A lysine on a helix of the bacterial response regulator TmoT offers its charge beside a largely hydrophobic strand, and the starting nanobody is modelled across both.

Target sequence: MSPMEKRIAVVDDDEAVRESLCALLSSVGYDAKVFASAVDFLDSHESARTHCLIVDLRMPDMTGLELVDRLASQGTKISVILISGNYDDAARSHAKQAGIVALLEKPFSDDVLLDSIRQALC

Starting nanobody: QVQLVESGGGSVQAGGSLRLSCAASGQTLSRLAVGWFRQAPGKEREGVAALKRGGSYAYYADSVKGRFTVSLDNAKNTVYLQMNSLKPEDTALYYCAADRVLFYGKLREEWFDYWGQGTQVTVSA

Backbone model:
Amino acid sequence: MSPMEKRIAVVDDDEAVRESLCALLSSVGYDAKVFASAVDFLDSHESARTHCLIVDLRMPDMTGLELVDRLASQGTKISVILISGNYDDAARSHAKQAGIVALLEKPFSDDVLLDSIRQALC
Amino acid sequence: QVQLVESGGGSVQAGGSLRLSCAASGQTLSRLAVGWFRQAPGKEREGVAALKRGGSYAYYADSVKGRFTVSLDNAKNTVYLQMNSLKPEDTALYYCAADRVLFYGKLREEWFDYWGQGTQVTVSA
């Protein structure tokens, strides 16, 4: 049994980010699963078991916001944290309308990520 | 719609203290990100301090770290900025700002949709 019974999914096309976040999340007791693309996440059957989704905004093929829109159209309810090096006004407005919990600007500390997850799981 | 009203500004000598208040109506501040900004004469508005939803995490600009403390009083729906060891360079118009989405990054005014009208703080040498 996982210590917190919380499944955190990380979707980011950057392998270094996936490895770093997986190690951090596992070290504090979360059940972390990582995916290299939005399509990989959608195909995995993990969405129904995921309590918090951490997704990079800018990825090839399907962006983080497009993934969020796709999940909403499927009736999937997951607390979402977006990550990006920057946010323009359109992305910020879209994230607010989609009900995203938090937006993280790269680079961010471990403490920032963990606080955002606590906010998402409340 | 959120309405924010700042108070508690005034004049003080260097080394003194002031406590600013930001009272909100329309929405509960514990469900919002709240920030304090300031604008000195002839300068750009800059971020000073911020609280994440429910007061769980506080950010401070380097220039005020250790001297200023931000806090939330849920019962009064009010955020405070306690300013100690004030310096003449702290002289500015201080604004309270709020937003529904949590942003974790460099504290910038474009991240906040709701703003108060500001309260003046003047620190004399």

The structures, and every verdict on whether binding rises, falls or holds, come from computation rather than measurement. Numbering is sequential along each chain, not by an antibody scheme. Each trial alters the incumbent, the best nanobody so far.

## Trial 1

Problem: What follows from Y57T in CDR2 with L102I, E110Y and D113L in CDR3?

Solution: The variant is predicted to bind far more weakly and is dropped. Binder L102 had paired its backbone with target V101 and L103, while D113 formed a salt bridge with the target lysine, K96. Leucine cannot keep that bridge, but without a reliable pose the cause is uncertain.

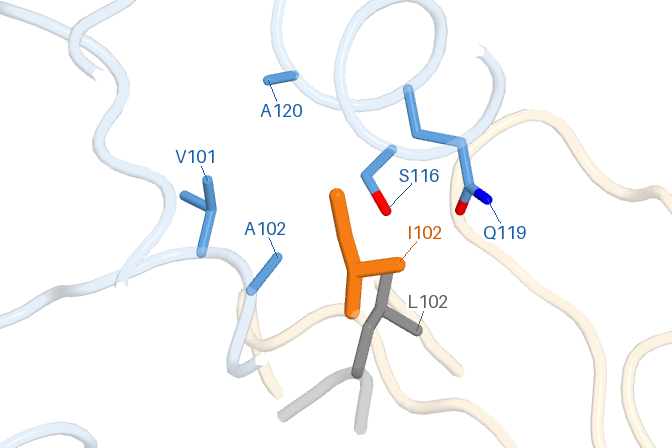
L102I near target V101, A102 and Q119, with the old side chain gray, the new orange and target residues blue. Throughout, dashed lines are the polar contacts of just the one model drawn; the discussion ignores those that don't recur across predictions.

## Trial 2

Problem: How do the CDR3 substitutions W111D and F112Y fare?

Solution: This pair is predicted to bind more tightly and is carried forward. Tryptophan lay against target Y87, R92 and L103; aspartate instead hydrogen-bonds to Y87, forms a salt bridge with R92 and bonds to K96 through its backbone. Binder Y112 only grazes K96. The polar contacts plausibly help in this setting, though neither substitution is tested alone.

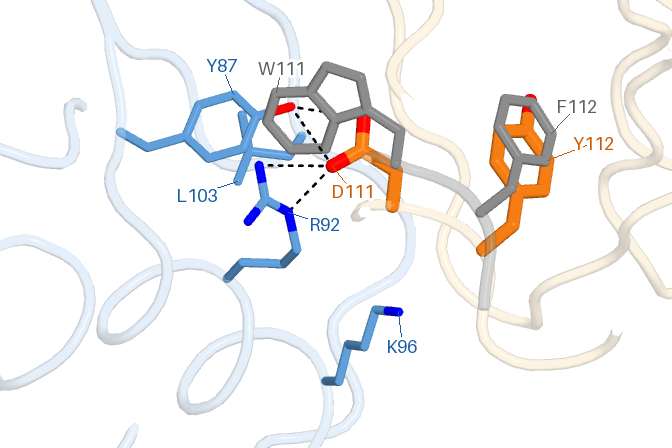
W111D and F112Y with target Y87, R92, K96 and L103.

## Trial 3

Problem: What happens with Y57F and Y59D in CDR2, plus F103Y and D111E in CDR3?

Solution: Much weaker binding is predicted, so the incumbent stays. Binder Y57 had rested on target D111, V112 and D115, and binder F103 on target Y87, R92, K96 and L103. No dependable pose shows which change disrupts the fit.

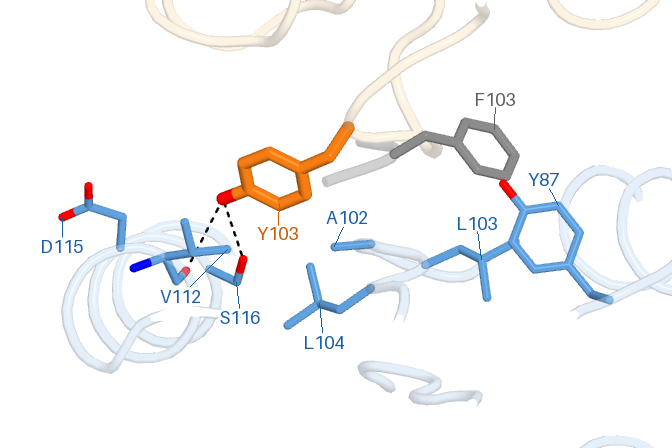
F103Y with target Y87, L103 and L104.

## Trial 4

Problem: Do V101I, F103Y and K106S, all in CDR3, help or hurt?

Solution: The design is predicted to bind far more weakly and is discarded. Binder V101 had nestled against target K96, I100 and A102, while binder K106 skimmed target E105. The variant cannot be placed reliably, leaving the loss unexplained.

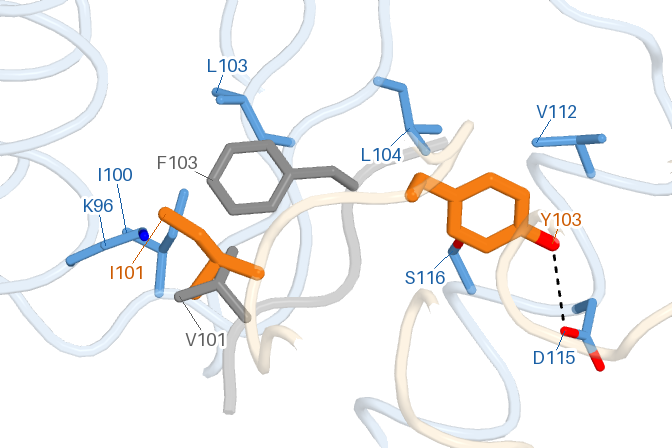
F103Y and V101I with target K96, I100 and L103.

## Trial 5

Problem: What if V101I and F103Y come with K52Q in CDR2 and R100Y in CDR3?

Solution: Predicted binding tightens, and all four are kept. The larger I101 adds target A95 to valine's contacts, perhaps filling the patch better. Binder Y103 hydrogen-bonds to target K96 and retains L103, giving up Y87 and R92. Positions 52 and 100 remain marginal contacts. The contrast with trial 4 shows how much accompanying substitutions matter.

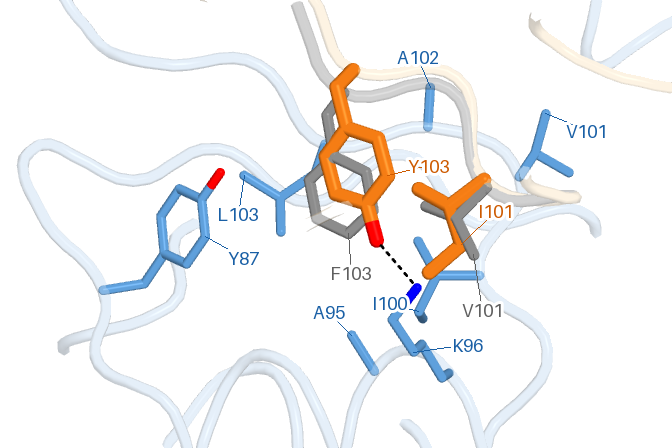
V101I and F103Y with target A95, K96 and L103.

## Trial 6

Problem: How does CDR3 respond to I101W and Y103K?

Solution: The variant is predicted to bind much more weakly and is set aside. Tryptophan reaches target R92 and L103, but binder L102 and Y104 lose three backbone hydrogen bonds to the strand, suggesting that its bulk displaces the loop. Lysine also replaces a hydrogen bond to target K96 with a nearby like charge.

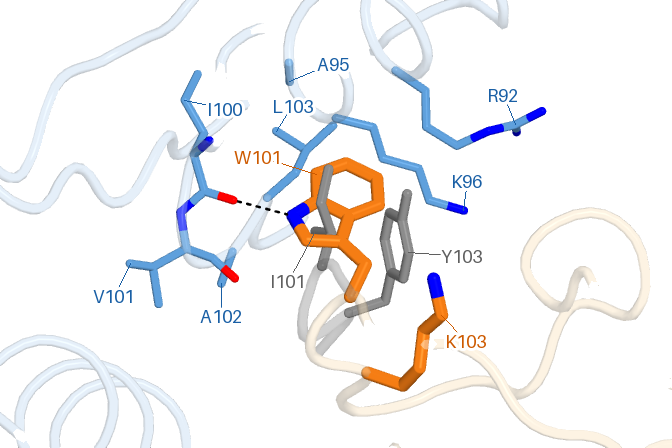
I101W and Y103K with target R92, K96 and L103.

## Trial 7

Problem: What do K106Y and R108S in CDR3 do?

Solution: Modelled binding is far weaker, and neither is kept. Both original residues engaged target E105, K106 through its backbone and R108 through a salt bridge. Removing two positive charges near that glutamate may be costly, though no trustworthy pose confirms it.

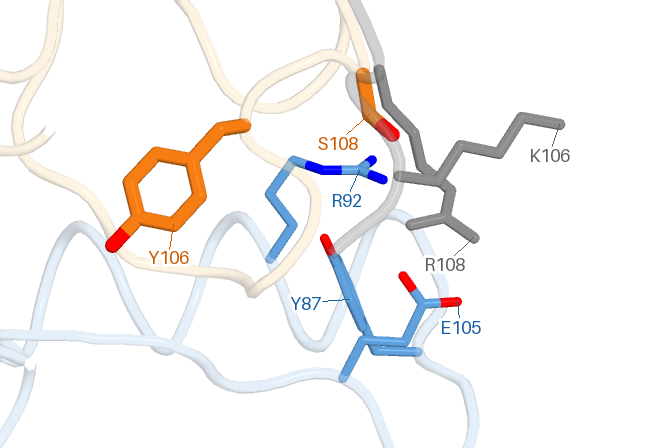
R108S and K106Y, laid onto the earlier design's pose, with target Y87, R92 and E105.

## Trial 8

Problem: Where does Y57F in CDR2 lead alongside D99E, I101W and Y112H in CDR3?

Solution: The incumbent stays, as this design is predicted to bind far more weakly. No reliable pose emerges. Lengthening binder D99 could strain its salt bridge to target K96, and tryptophan may again crowd the strand.

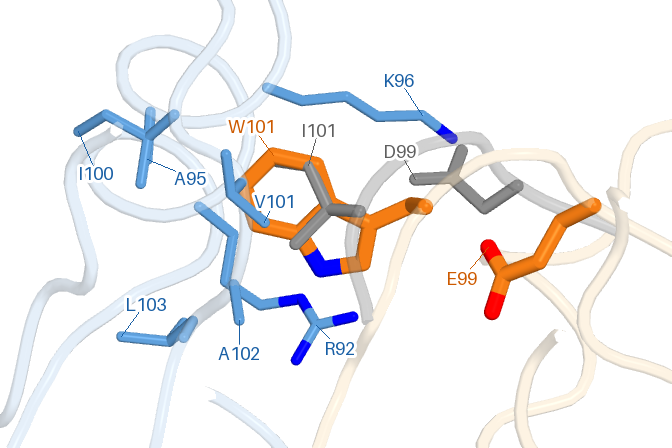
I101W and D99E with target A95, K96 and I100.

## Trial 9

Problem: What is the effect of G54N in CDR2 and L107I in CDR3?

Solution: The result is predicted to bind more tightly and becomes the incumbent. Neither position touches the target consistently, before or after, so contacts do not explain the gain.

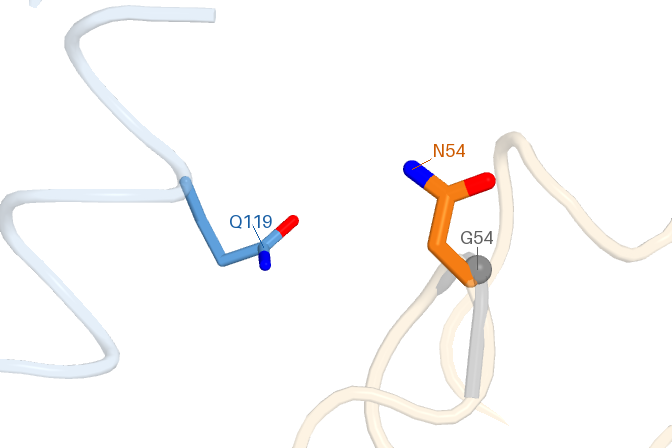
G54N with target Q119.

## Trial 10

Problem: How do S56D in CDR2 and R108Y in CDR3 perform?

Solution: Predicted binding weakens sharply, and both are dropped. Aspartate gains a salt bridge to target R118 but forfeits serine's hydrogen bonds to D115 and Q119. Tyrosine loses the bridge to target E105. The new charge pair apparently cannot repay these losses.

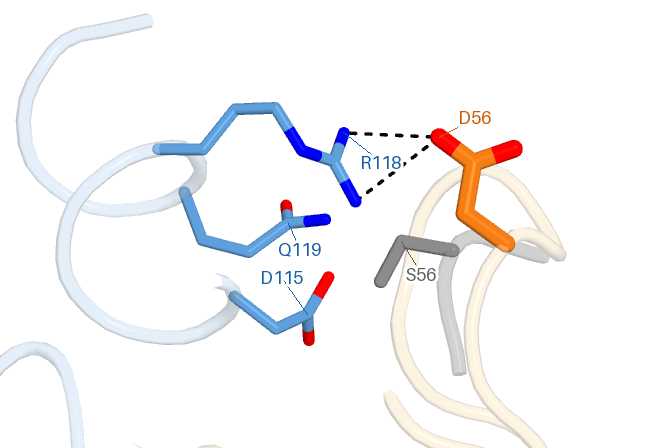
S56D with target D115, R118 and Q119.

## Trial 11

Problem: What comes of two aromatic substitutions, R53Y in CDR2 and I101F in CDR3?

Solution: The variant is predicted to bind far more weakly and is discarded. Tyrosine still touches target Q119 but lacks arginine's hydrogen bonds to it. Phenylalanine adds target L103, yet binder D111 and D113 each lose a contact with target K96. Either lost bonding or extra bulk could be responsible.

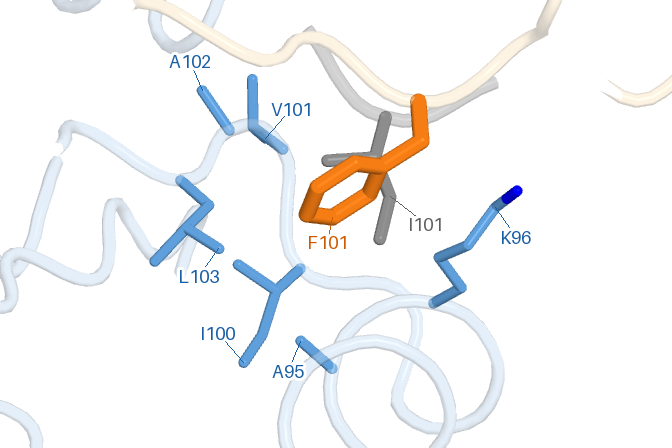
I101F with target A95, K96, A102 and L103.

## Trial 12

Problem: What about R53D and Y57L in CDR2 with G105S and E110G in CDR3?

Solution: Binding is expected to be much weaker, so the incumbent holds. Binder D53 abandons target Q119 and sits near D115, where repulsion is likely. Of tyrosine's partners, L57 keeps only target V112. The pose shifts, and new contacts from binder S105 and G110 apparently fail to compensate.

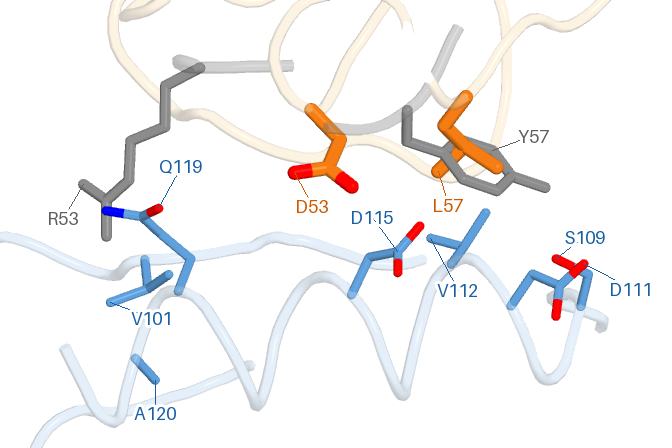
Y57L and R53D with target V112, D115 and Q119.

## Trial 13

Problem: How does Y57R in CDR2 combine with L102N and D111W in CDR3?

Solution: The combination is predicted to bind far more weakly and is dropped. Arginine merely brushes tyrosine's former partners, and tryptophan gives up aspartate's polar bonds. Binder N102 preserves backbone pairing but loses target Q119, as does binder R53. A polar side chain may suit leucine's spot poorly.

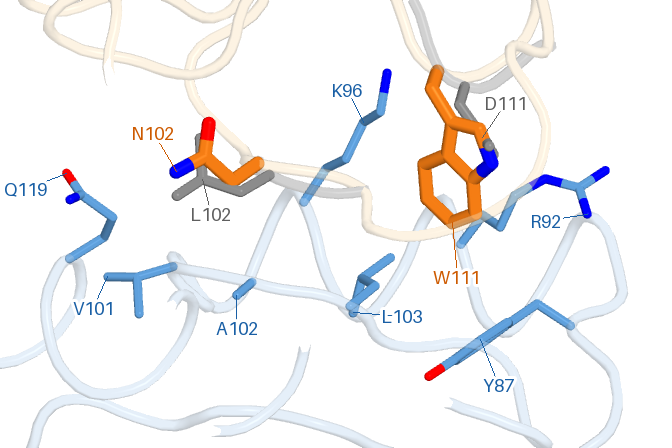
D111W and L102N with target Y87, R92, A102 and Q119.

## Trial 14

Problem: What if Y103F and D111W restore two starting CDR3 residues?

Solution: Predicted binding is about the same, and the incumbent remains. Both rings lie against target Y87 and L103, and tryptophan also meets R92. Aromatic packing seems able to replace the lost hydrogen bonds and salt bridge here, so aspartate is not the only option.

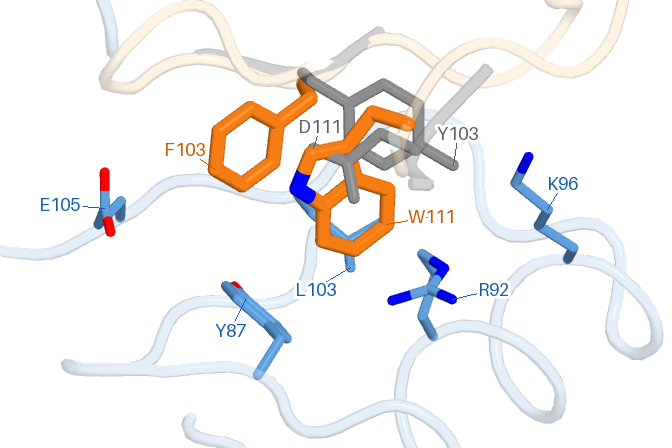
D111W and Y103F with target Y87, R92 and L103.

## Trial 15

Problem: What results from T28S in CDR1 with G105E and K106S in CDR3?

Solution: This design is predicted to bind more tightly, and all three are kept. Binder E105 now leans on target V112, S106 loses lysine's backbone bond to target E105, and position 28 still makes no steady contact. Binder Y104 trades its strand pairing for a hydrogen bond to the backbone of target S116, while binder I101 and L102 gain packing. That rearrangement may explain the gain, but no single substitution can be credited.

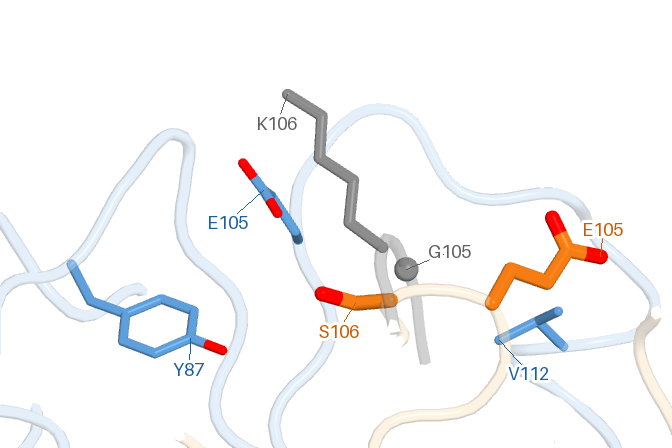
K106S and G105E with target Y87, E105 and V112.

## Trial 16

Problem: How do I101L, R108N and E110N in CDR3 fare?

Solution: Far weaker binding is predicted, and none is kept. The asparagines lose the salt bridge to target E105 and the backbone bond to target R92, while leucine leaves target A95, I100 and A102. The pose shifts and binder R53 releases target Q119, suggesting that the replaced residues together helped seat the nanobody.

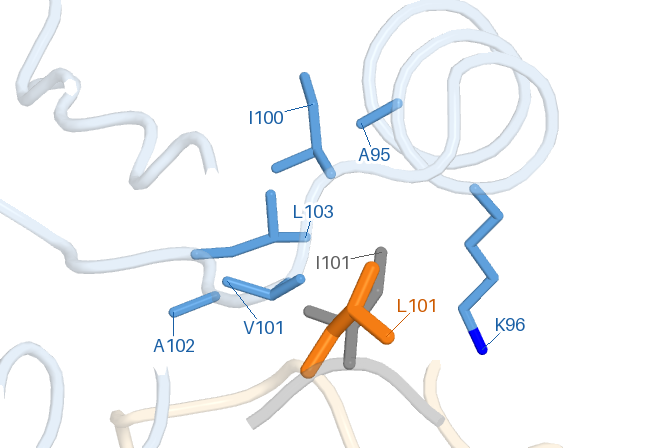
I101L with target A95, K96, I100 and A102.

## What the target favors

The best design comes from trial 15 and is predicted to bind far more tightly than the start. It carries T28S, K52Q, G54N, R100Y, V101I, F103Y, G105E, K106S, L107I, W111D and F112Y.

Final nanobody: QVQLVESGGGSVQAGGSLRLSCAASGQSLSRLAVGWFRQAPGKEREGVAALQRNGSYAYYADSVKGRFTVSLDNAKNTVYLQMNSLKPEDTALYYCAADYILYYESIREEDYDYWGQGTQVTVSA

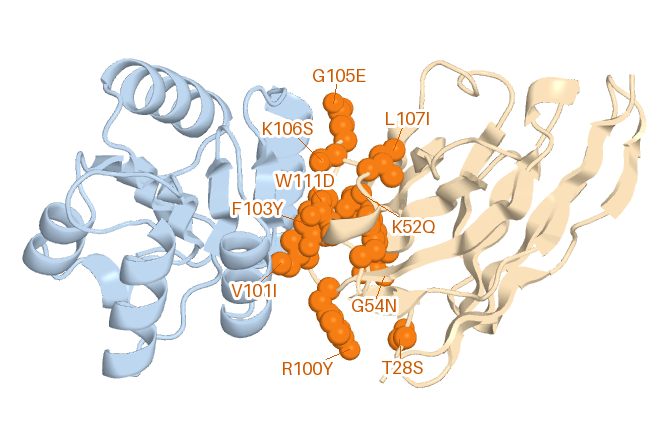
The final complex, with the target pale blue, the binder pale orange and side chains that differ from the start as orange spheres.

The predictions favor a hydrophobic CDR3 core along the target strand: isoleucine at 101, leucine at 102 with its backbone paired, tyrosine or phenylalanine at 103, and Y104 reaching target V112, D115 and S116. Around it they favor complementary charges, with binder D99 and D113 meeting target K96 and binder R108 meeting target E105. Binder position 111 can engage target Y87 and R92 with aspartate or, alongside F103, tryptophan. In CDR2, they favor R53 and S56 hydrogen-bonding to target Q119 and D115, and Y57 covering target V112.

Designs fare poorly in the predictions when they carry large rings at 101, place like charges beside target K96 or D115, or remove arginine from 53 or 108. Because every trial combines substitutions, these preferences remain inferences.